A phenylalanine on a strand of the target, a SPOR domain-containing protein from Gammaproteobacteria, lies in the middle of the site considered here. Loops and short stretches of helix surround it, and a helical minibinder of 68 residues is modelled against this surface. Nothing here has been tested at the bench, and every structure and change in binding comes from computation.

Target sequence: MGPPEPPPALSVPSAGEAALPPPAPAPAPEPLQCFLLGPGTSATEINRWGAAIASAGVTQASVRMLDQEIVTGYRVTAPAPSRPDVTLGKLAAAGFEGFVTDKDGRGPQISLGLFQVRANAERLRTRLREQGYAATILPDREVRKTPWLEVQVSAKELRGAKAALATKIPGASPEWRECRRGAAGRE

Starting binder: MSEEEKKEFIKELKEFLEEVKDSPKIPRNEYDGLRRLYKILESGKDPKNFDMLADIAAYTAYKFRKLL

Structure prediction before any mutation:
């Protein structure tokens, strides 16, 4: 089957049509912008957001599971010296437990603790500095899949959608993140 | 943490160490490190640092669970 014929190019106005000028071209529709709303806690919550904004005329919406890099903790590290077993022994005698790791491709490190609470990492770093050991606090990150709602909206629809969410789902405060070029919308 | 919460934390950590003691997915030096930390917490020899050390133990156990 070939492609359908193009639509007819011409139409004939009726003889009774008023002498009014042709209507001005409708203003070009405002360009649609892509936003990701989230993160949500579940696909059910994301679907509720979609329903709420549909009442404001937003009809192009789909659920996306996106990879998101999240800081989950903090590492206290120092570069591993040439004899790291000797340094680890001295640290253990001073009450600091550690081990050698090379997880970041940055060369061997002595890891002296992994913390969820940054203030505890800072306390360990202070204790190490008091003993003459310089240490660095680096974030520990994980990639997690989180649910988001991808929408295509005009500027007017964006304002209406935010108002509809506030009205219909009080307490929801998702981030509205602009989609990146096609690839970001797929991540 | 209350003294009751500390005891429960130590009990849970001991149970976790037993659960994973033979797991090939957990590097032996890291398991041994967590076990040494458990011994410090259980002993009560460093009470001023209990919360800091428990943070390390809990987050390390979390990382181990992700390997299983």

That phenylalanine is F115. From the binder's third helix, M52, D55, I56 and Y59 all lie against it, while Y62, K63 and K66 reach the charged target residues D140, E142 and R144. From the second helix, E30 and R36 form salt bridges with the target's K103 and E97. Each mutant is made from the best binder so far, called the reference, and compared with it. All substitutions are in the binder.

The T60I mutant is predicted to be a much weaker binder than the reference. T60, in the third helix, has no steady contact with the target, yet with isoleucine there the complex cannot be modelled reliably. No lost contact explains this, although a bulkier side chain without a hydroxyl may disturb the seating of the helix.

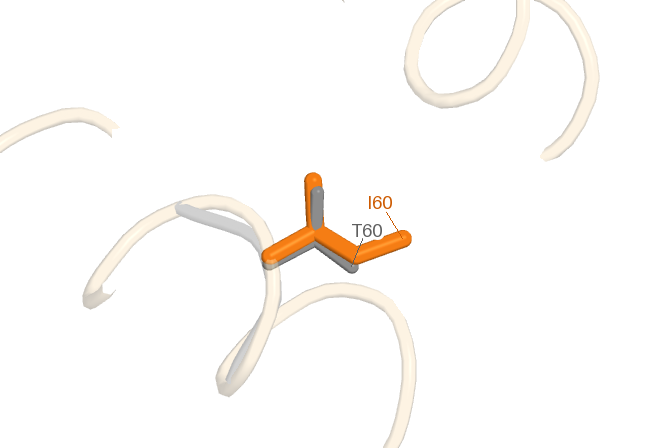
T60I overlaid on the reference pose, with no target residue near enough to draw; in the close-ups the old side chain is gray, the new one orange and target residues blue. Here and below, any dashes link polar atoms that lie close in one sampled model; the text goes by what most predictions agree on, which may be fewer bonds.

When I40K is introduced into the reference, predicted binding declines. I40 sits in the second helix without a lasting target contact, and the lysine mutant settles into no dependable pose. The substitution trades a hydrophobic side chain for a flexible, charged one, but the contacts do not reveal why that costs anything.

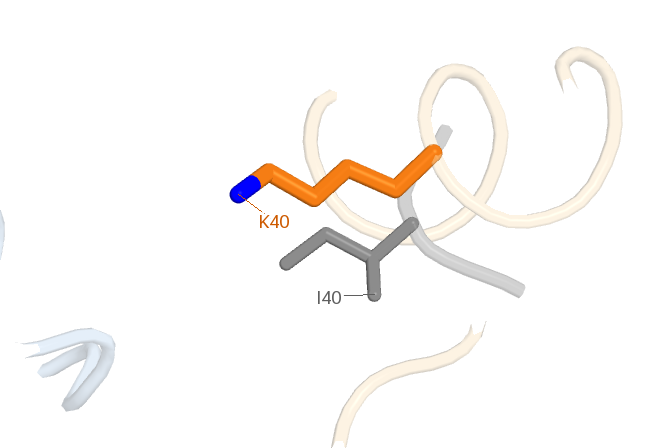
I40K overlaid on the reference pose, with no target residue within drawing range.

Next to the reference, the D55V and Y59R double mutant is expected to bind far worse. D55 ordinarily hydrogen-bonds to the target's N120 and to the backbone of Q116 and V117. Y59 rests against the target's L114, F115 and Q116 and hydrogen-bonds to T72, D140 and the G73 backbone. Valine has no polar side-chain atoms, arginine lacks the ring, and the mutant's placement becomes uncertain. The blame cannot be divided between the two substitutions.

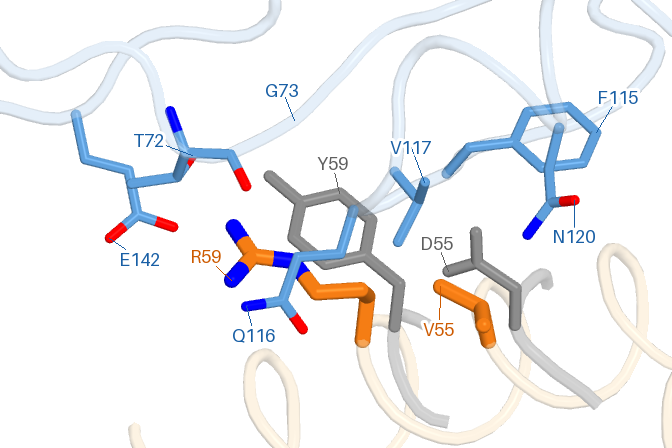
D55V and Y59R overlaid on the reference pose, among target residues T72, G73, F115, Q116, V117, N120 and E142.

I56Y, within the binding face of the third helix, strongly disfavors binding in the model. Isoleucine lies against the target's F115, whereas tyrosine yields no convincing complex. The space beside the phenylalanine is probably too tight for a long ring tipped with a hydroxyl.

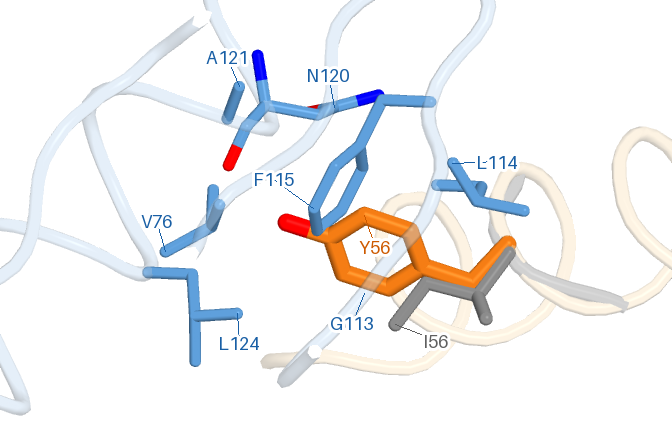
I56Y overlaid on the reference pose, with target residues including G113, L114, F115 and L124.

If I40K and K48P are made together, the reference is predicted to be outperformed. Neither original residue has a steady target contact. Now K40 hydrogen-bonds to the backbone of the target's G95, and the backbone of P48 to the target's R123, while binder N29 gains a hydrogen bond to the target backbone at V100. Since I40K alone is unfavorable, the proline appears to make the difference, at least alongside K40. It may stiffen the start of the third helix, a place where proline fits well. This double mutant becomes the reference.

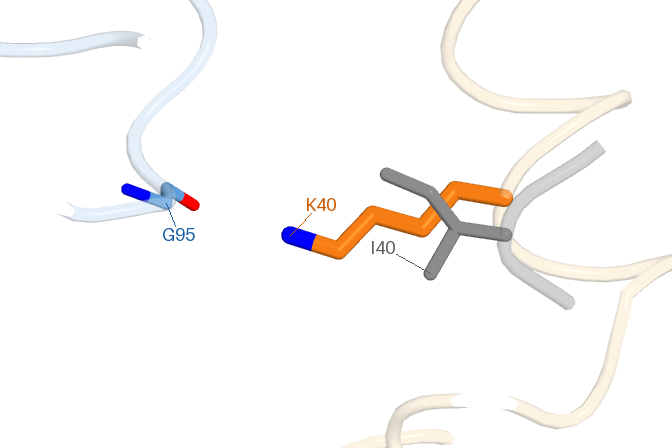
I40K in the double mutant, beside target residue G95.

With I56D in place, the binder is predicted to fall far short of the reference. I56 here touches the target's G113 as well as F115, and the aspartate mutant has no well-defined docking. A carboxylate pressed against an aromatic ring would give up water with little in return. Together with the tyrosine result, this suggests a position that needs a nonpolar side chain of moderate size.

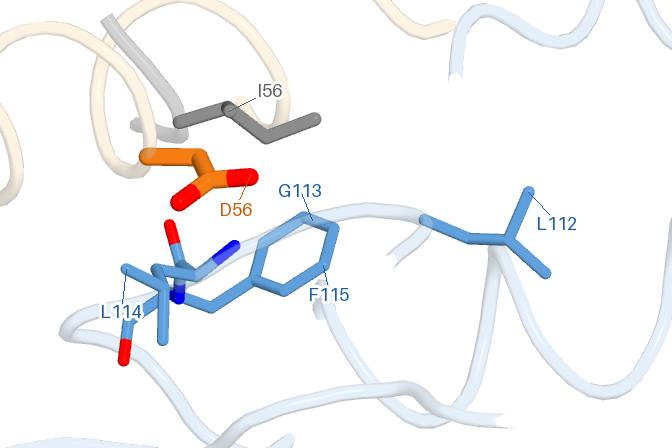
I56D overlaid on the reference pose, beside target residues L112, G113, L114 and F115.

The N29G mutant is a weaker binder than the reference by prediction. Glycine, in the second helix, cannot keep the asparagine's hydrogen bond to the target backbone at V100. Other contacts also disappear: binder E30 with target F99, binder M52 with target N120, and the salt bridge from binder K63 to target E142. Glycine is a poor helix former, so added flexibility may spread the damage.

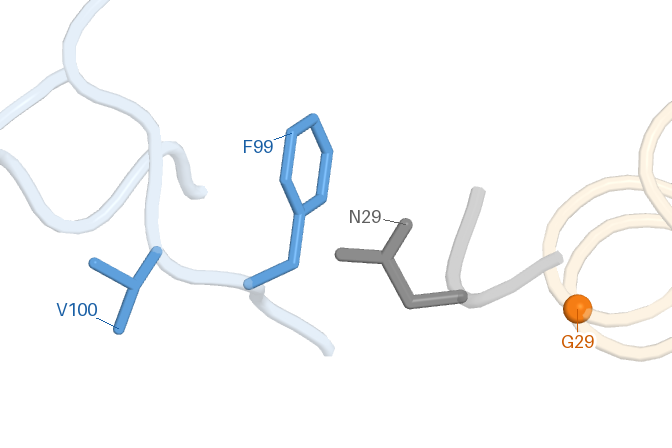
N29G beside target residues F99 and V100.

When K6R and I56D are introduced together, computed binding drops sharply. K6, in the first helix, has no regular contact with the target, and arginine keeps its charge. I56 again loses its fit against the target's G113 and F115, and no trustworthy pose emerges. I56D alone is enough for such a loss, so little is learned about K6R beyond its failure to compensate.

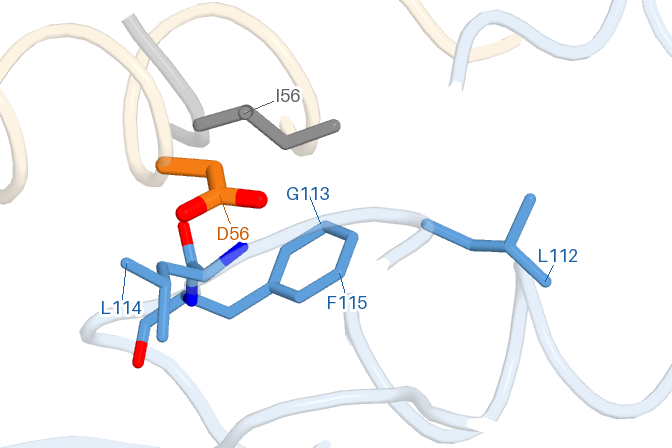
I56D in the double mutant, overlaid on the reference pose near target residues L112, G113, L114 and F115.

Compared with the reference, the E30M and D51S mutant is modelled to bind less well. Methionine preserves the contact with the target's F99 but cannot form the salt bridge to K103. Binder D51 only grazes the target's N120, and serine likewise brushes N120 and R123. Binder N49 gains a hydrogen bond to target R127, while binder K40 loses its bond to target G95. The lost polar interactions may outweigh the gain, but neither substitution is tested separately.

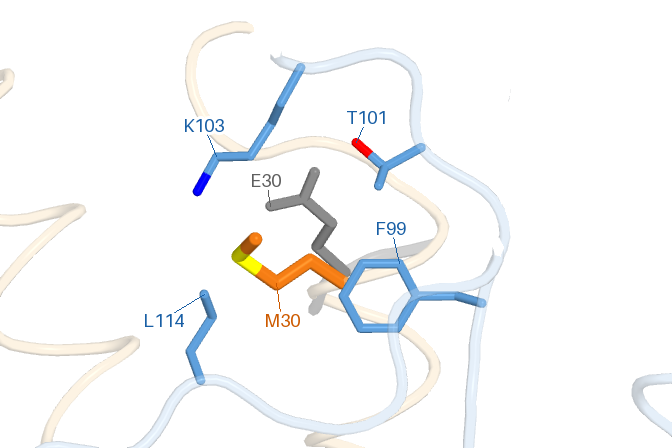
E30M with target residues F99, T101, K103 and L114.

R36N and K63Y, both in the binding region, are together predicted to weaken binding greatly. R36 normally pairs with the target's E97, and K63 with its D140 and E142. Both replacements are neutral, and the binder no longer finds a clear position. Removing positive charge opposite these acidic patches is a plausible cause, though either substitution could dominate.

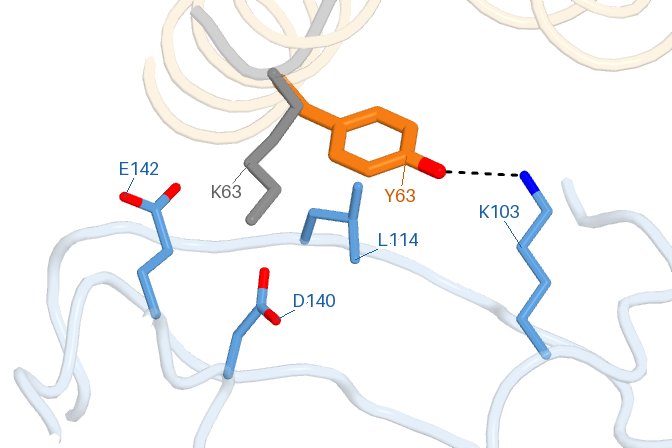
K63Y with target residues K103, L114, D140 and E142.

If Y59H is made, the reference is expected to remain the better binder by a wide margin. Tyrosine both covers the target's L114, F115 and Q116 and bonds to T72, G73 and D140. The histidine mutant gives no credible pose. Its smaller ring probably cannot fill the same space and still reach those polar partners.

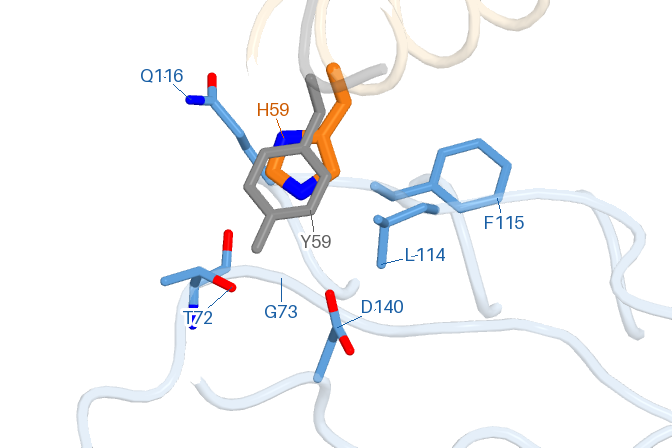
Y59H among target residues T72, G73, L114, F115, Q116 and D140.

With D51E and Y62R in place, the binder underperforms the reference in the calculation. Glutamate, like the aspartate, scarcely meets the target's N120. Y62 lies against the target's E142 and hydrogen-bonds to it and to R144, but arginine bonds to Q116 instead. New contacts from binder D46 and N49 to target R127, and from binder R36 to target E97, do not make up the difference. Position 62 shows the larger change in contacts, though its effect is not isolated.

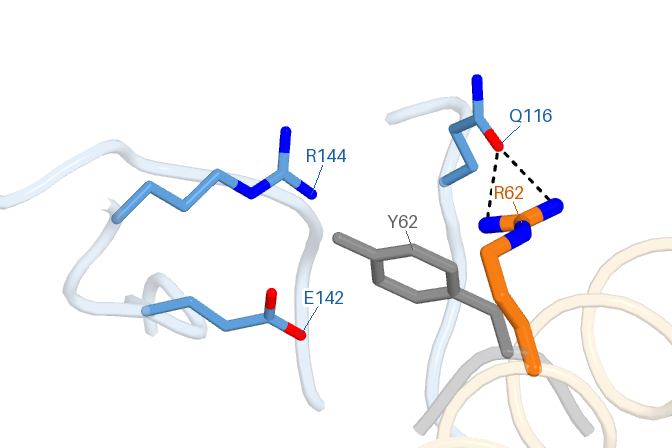
Y62R with target residues Q116, E142 and R144.

The Y59T and T60K mutant is predicted to be much weaker than the reference. Threonine is too short to reproduce the tyrosine's reach across the target strands, and lysine puts a long, charged chain where T60 just skims the target's L114. The model cannot place this binder with any assurance. Other substitutions at each position are unfavorable alone, so both may contribute.

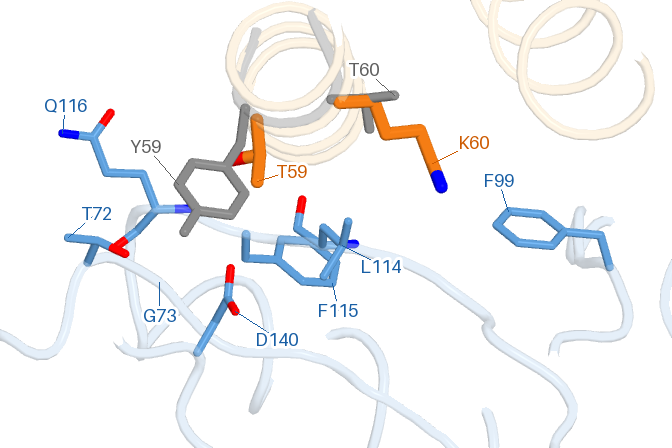
Y59T and T60K overlaid on the reference pose, with target residues including T72, F99, L114, F115 and D140.

When K40H is introduced into the reference, predicted binding improves. The lysine's hydrogen bond to the target backbone at G95 gives way to a histidine ring resting on A94 and G95. Binder N49 and M52 now touch the target's F96, and N49 hydrogen-bonds to its R127. In exchange, binder N29 releases target V100, and binder E30 releases F99 and K103. A compact ring seems to suit these small target residues, perhaps letting the binder settle toward F96. This mutant becomes the reference.

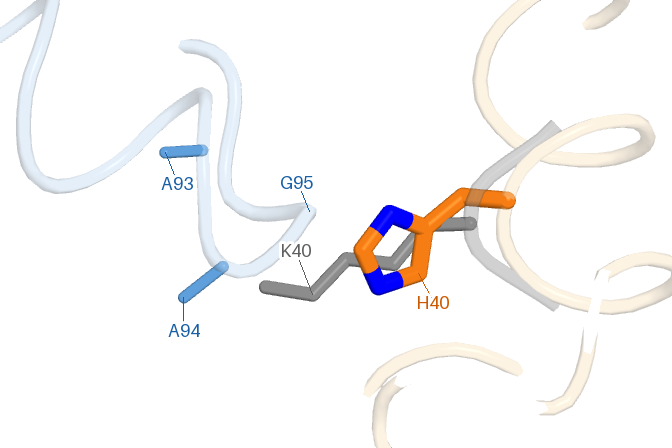
K40H beside target residues A93, A94 and G95.

Next to the reference, the N29G and I56D mutant is computed to bind far worse. N29 now has no steady target contact to lose, but I56 lies against both F96 and F115 of the target. No reliable complex results, as in every mutant carrying D56, so a charge against these rings is the likely cause.

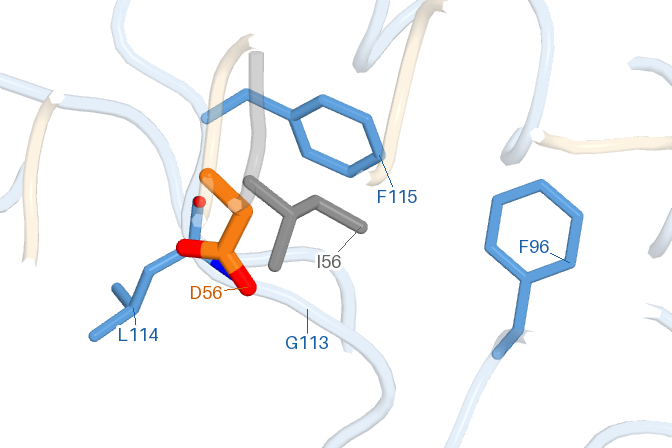
I56D in the double mutant, overlaid on the reference pose near target residues F96, G113, L114 and F115.

The best design overall therefore carries I40H and K48P. It is predicted to bind far better than the starting binder, and its interface is modelled with confidence.

Final binder: MSEEEKKEFIKELKEFLEEVKDSPKIPRNEYDGLRRLYKHLESGKDPPNFDMLADIAAYTAYKFRKLL

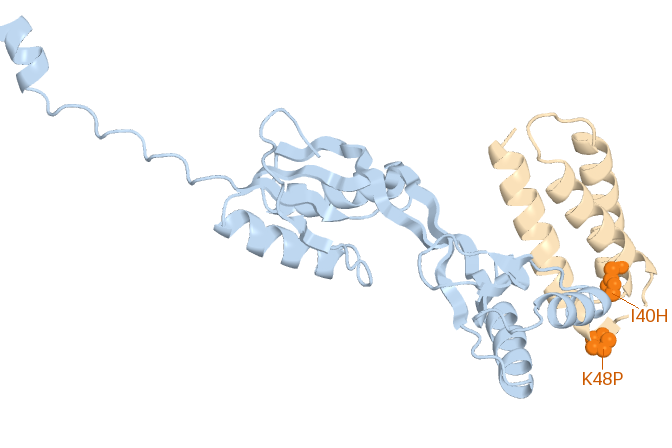
The final complex, with the target pale blue, the binder pale orange and the side chains that differ from the start as orange spheres.

For this target, the predictions favor a helix that covers F96 and F115 with nonpolar side chains, supplied by binder M52, L53 and I56. Position 56 does best as isoleucine, rejecting both a large ring and an acid. Position 59 favors tyrosine for its combination of packing and hydrogen bonding, and the small T60 beside it is best left alone. At the edge of the site, the models prefer histidine at 40 against the target's A94 and G95, together with proline at 48.

The polar rim is tested mostly through paired substitutions, so its lessons are less certain. The predictions favor keeping binder D55 for the target's Q116, V117 and N120, and binder Y62 for its E142 and R144. They also favor positive side chains at 36, 63 and 66 opposite the target's E97, D140 and E142, although position 66 is never varied. The changes to avoid are burying a charge against the phenylalanines, replacing Y59, putting glycine at 29 and stripping the positive charges that face the target's acids.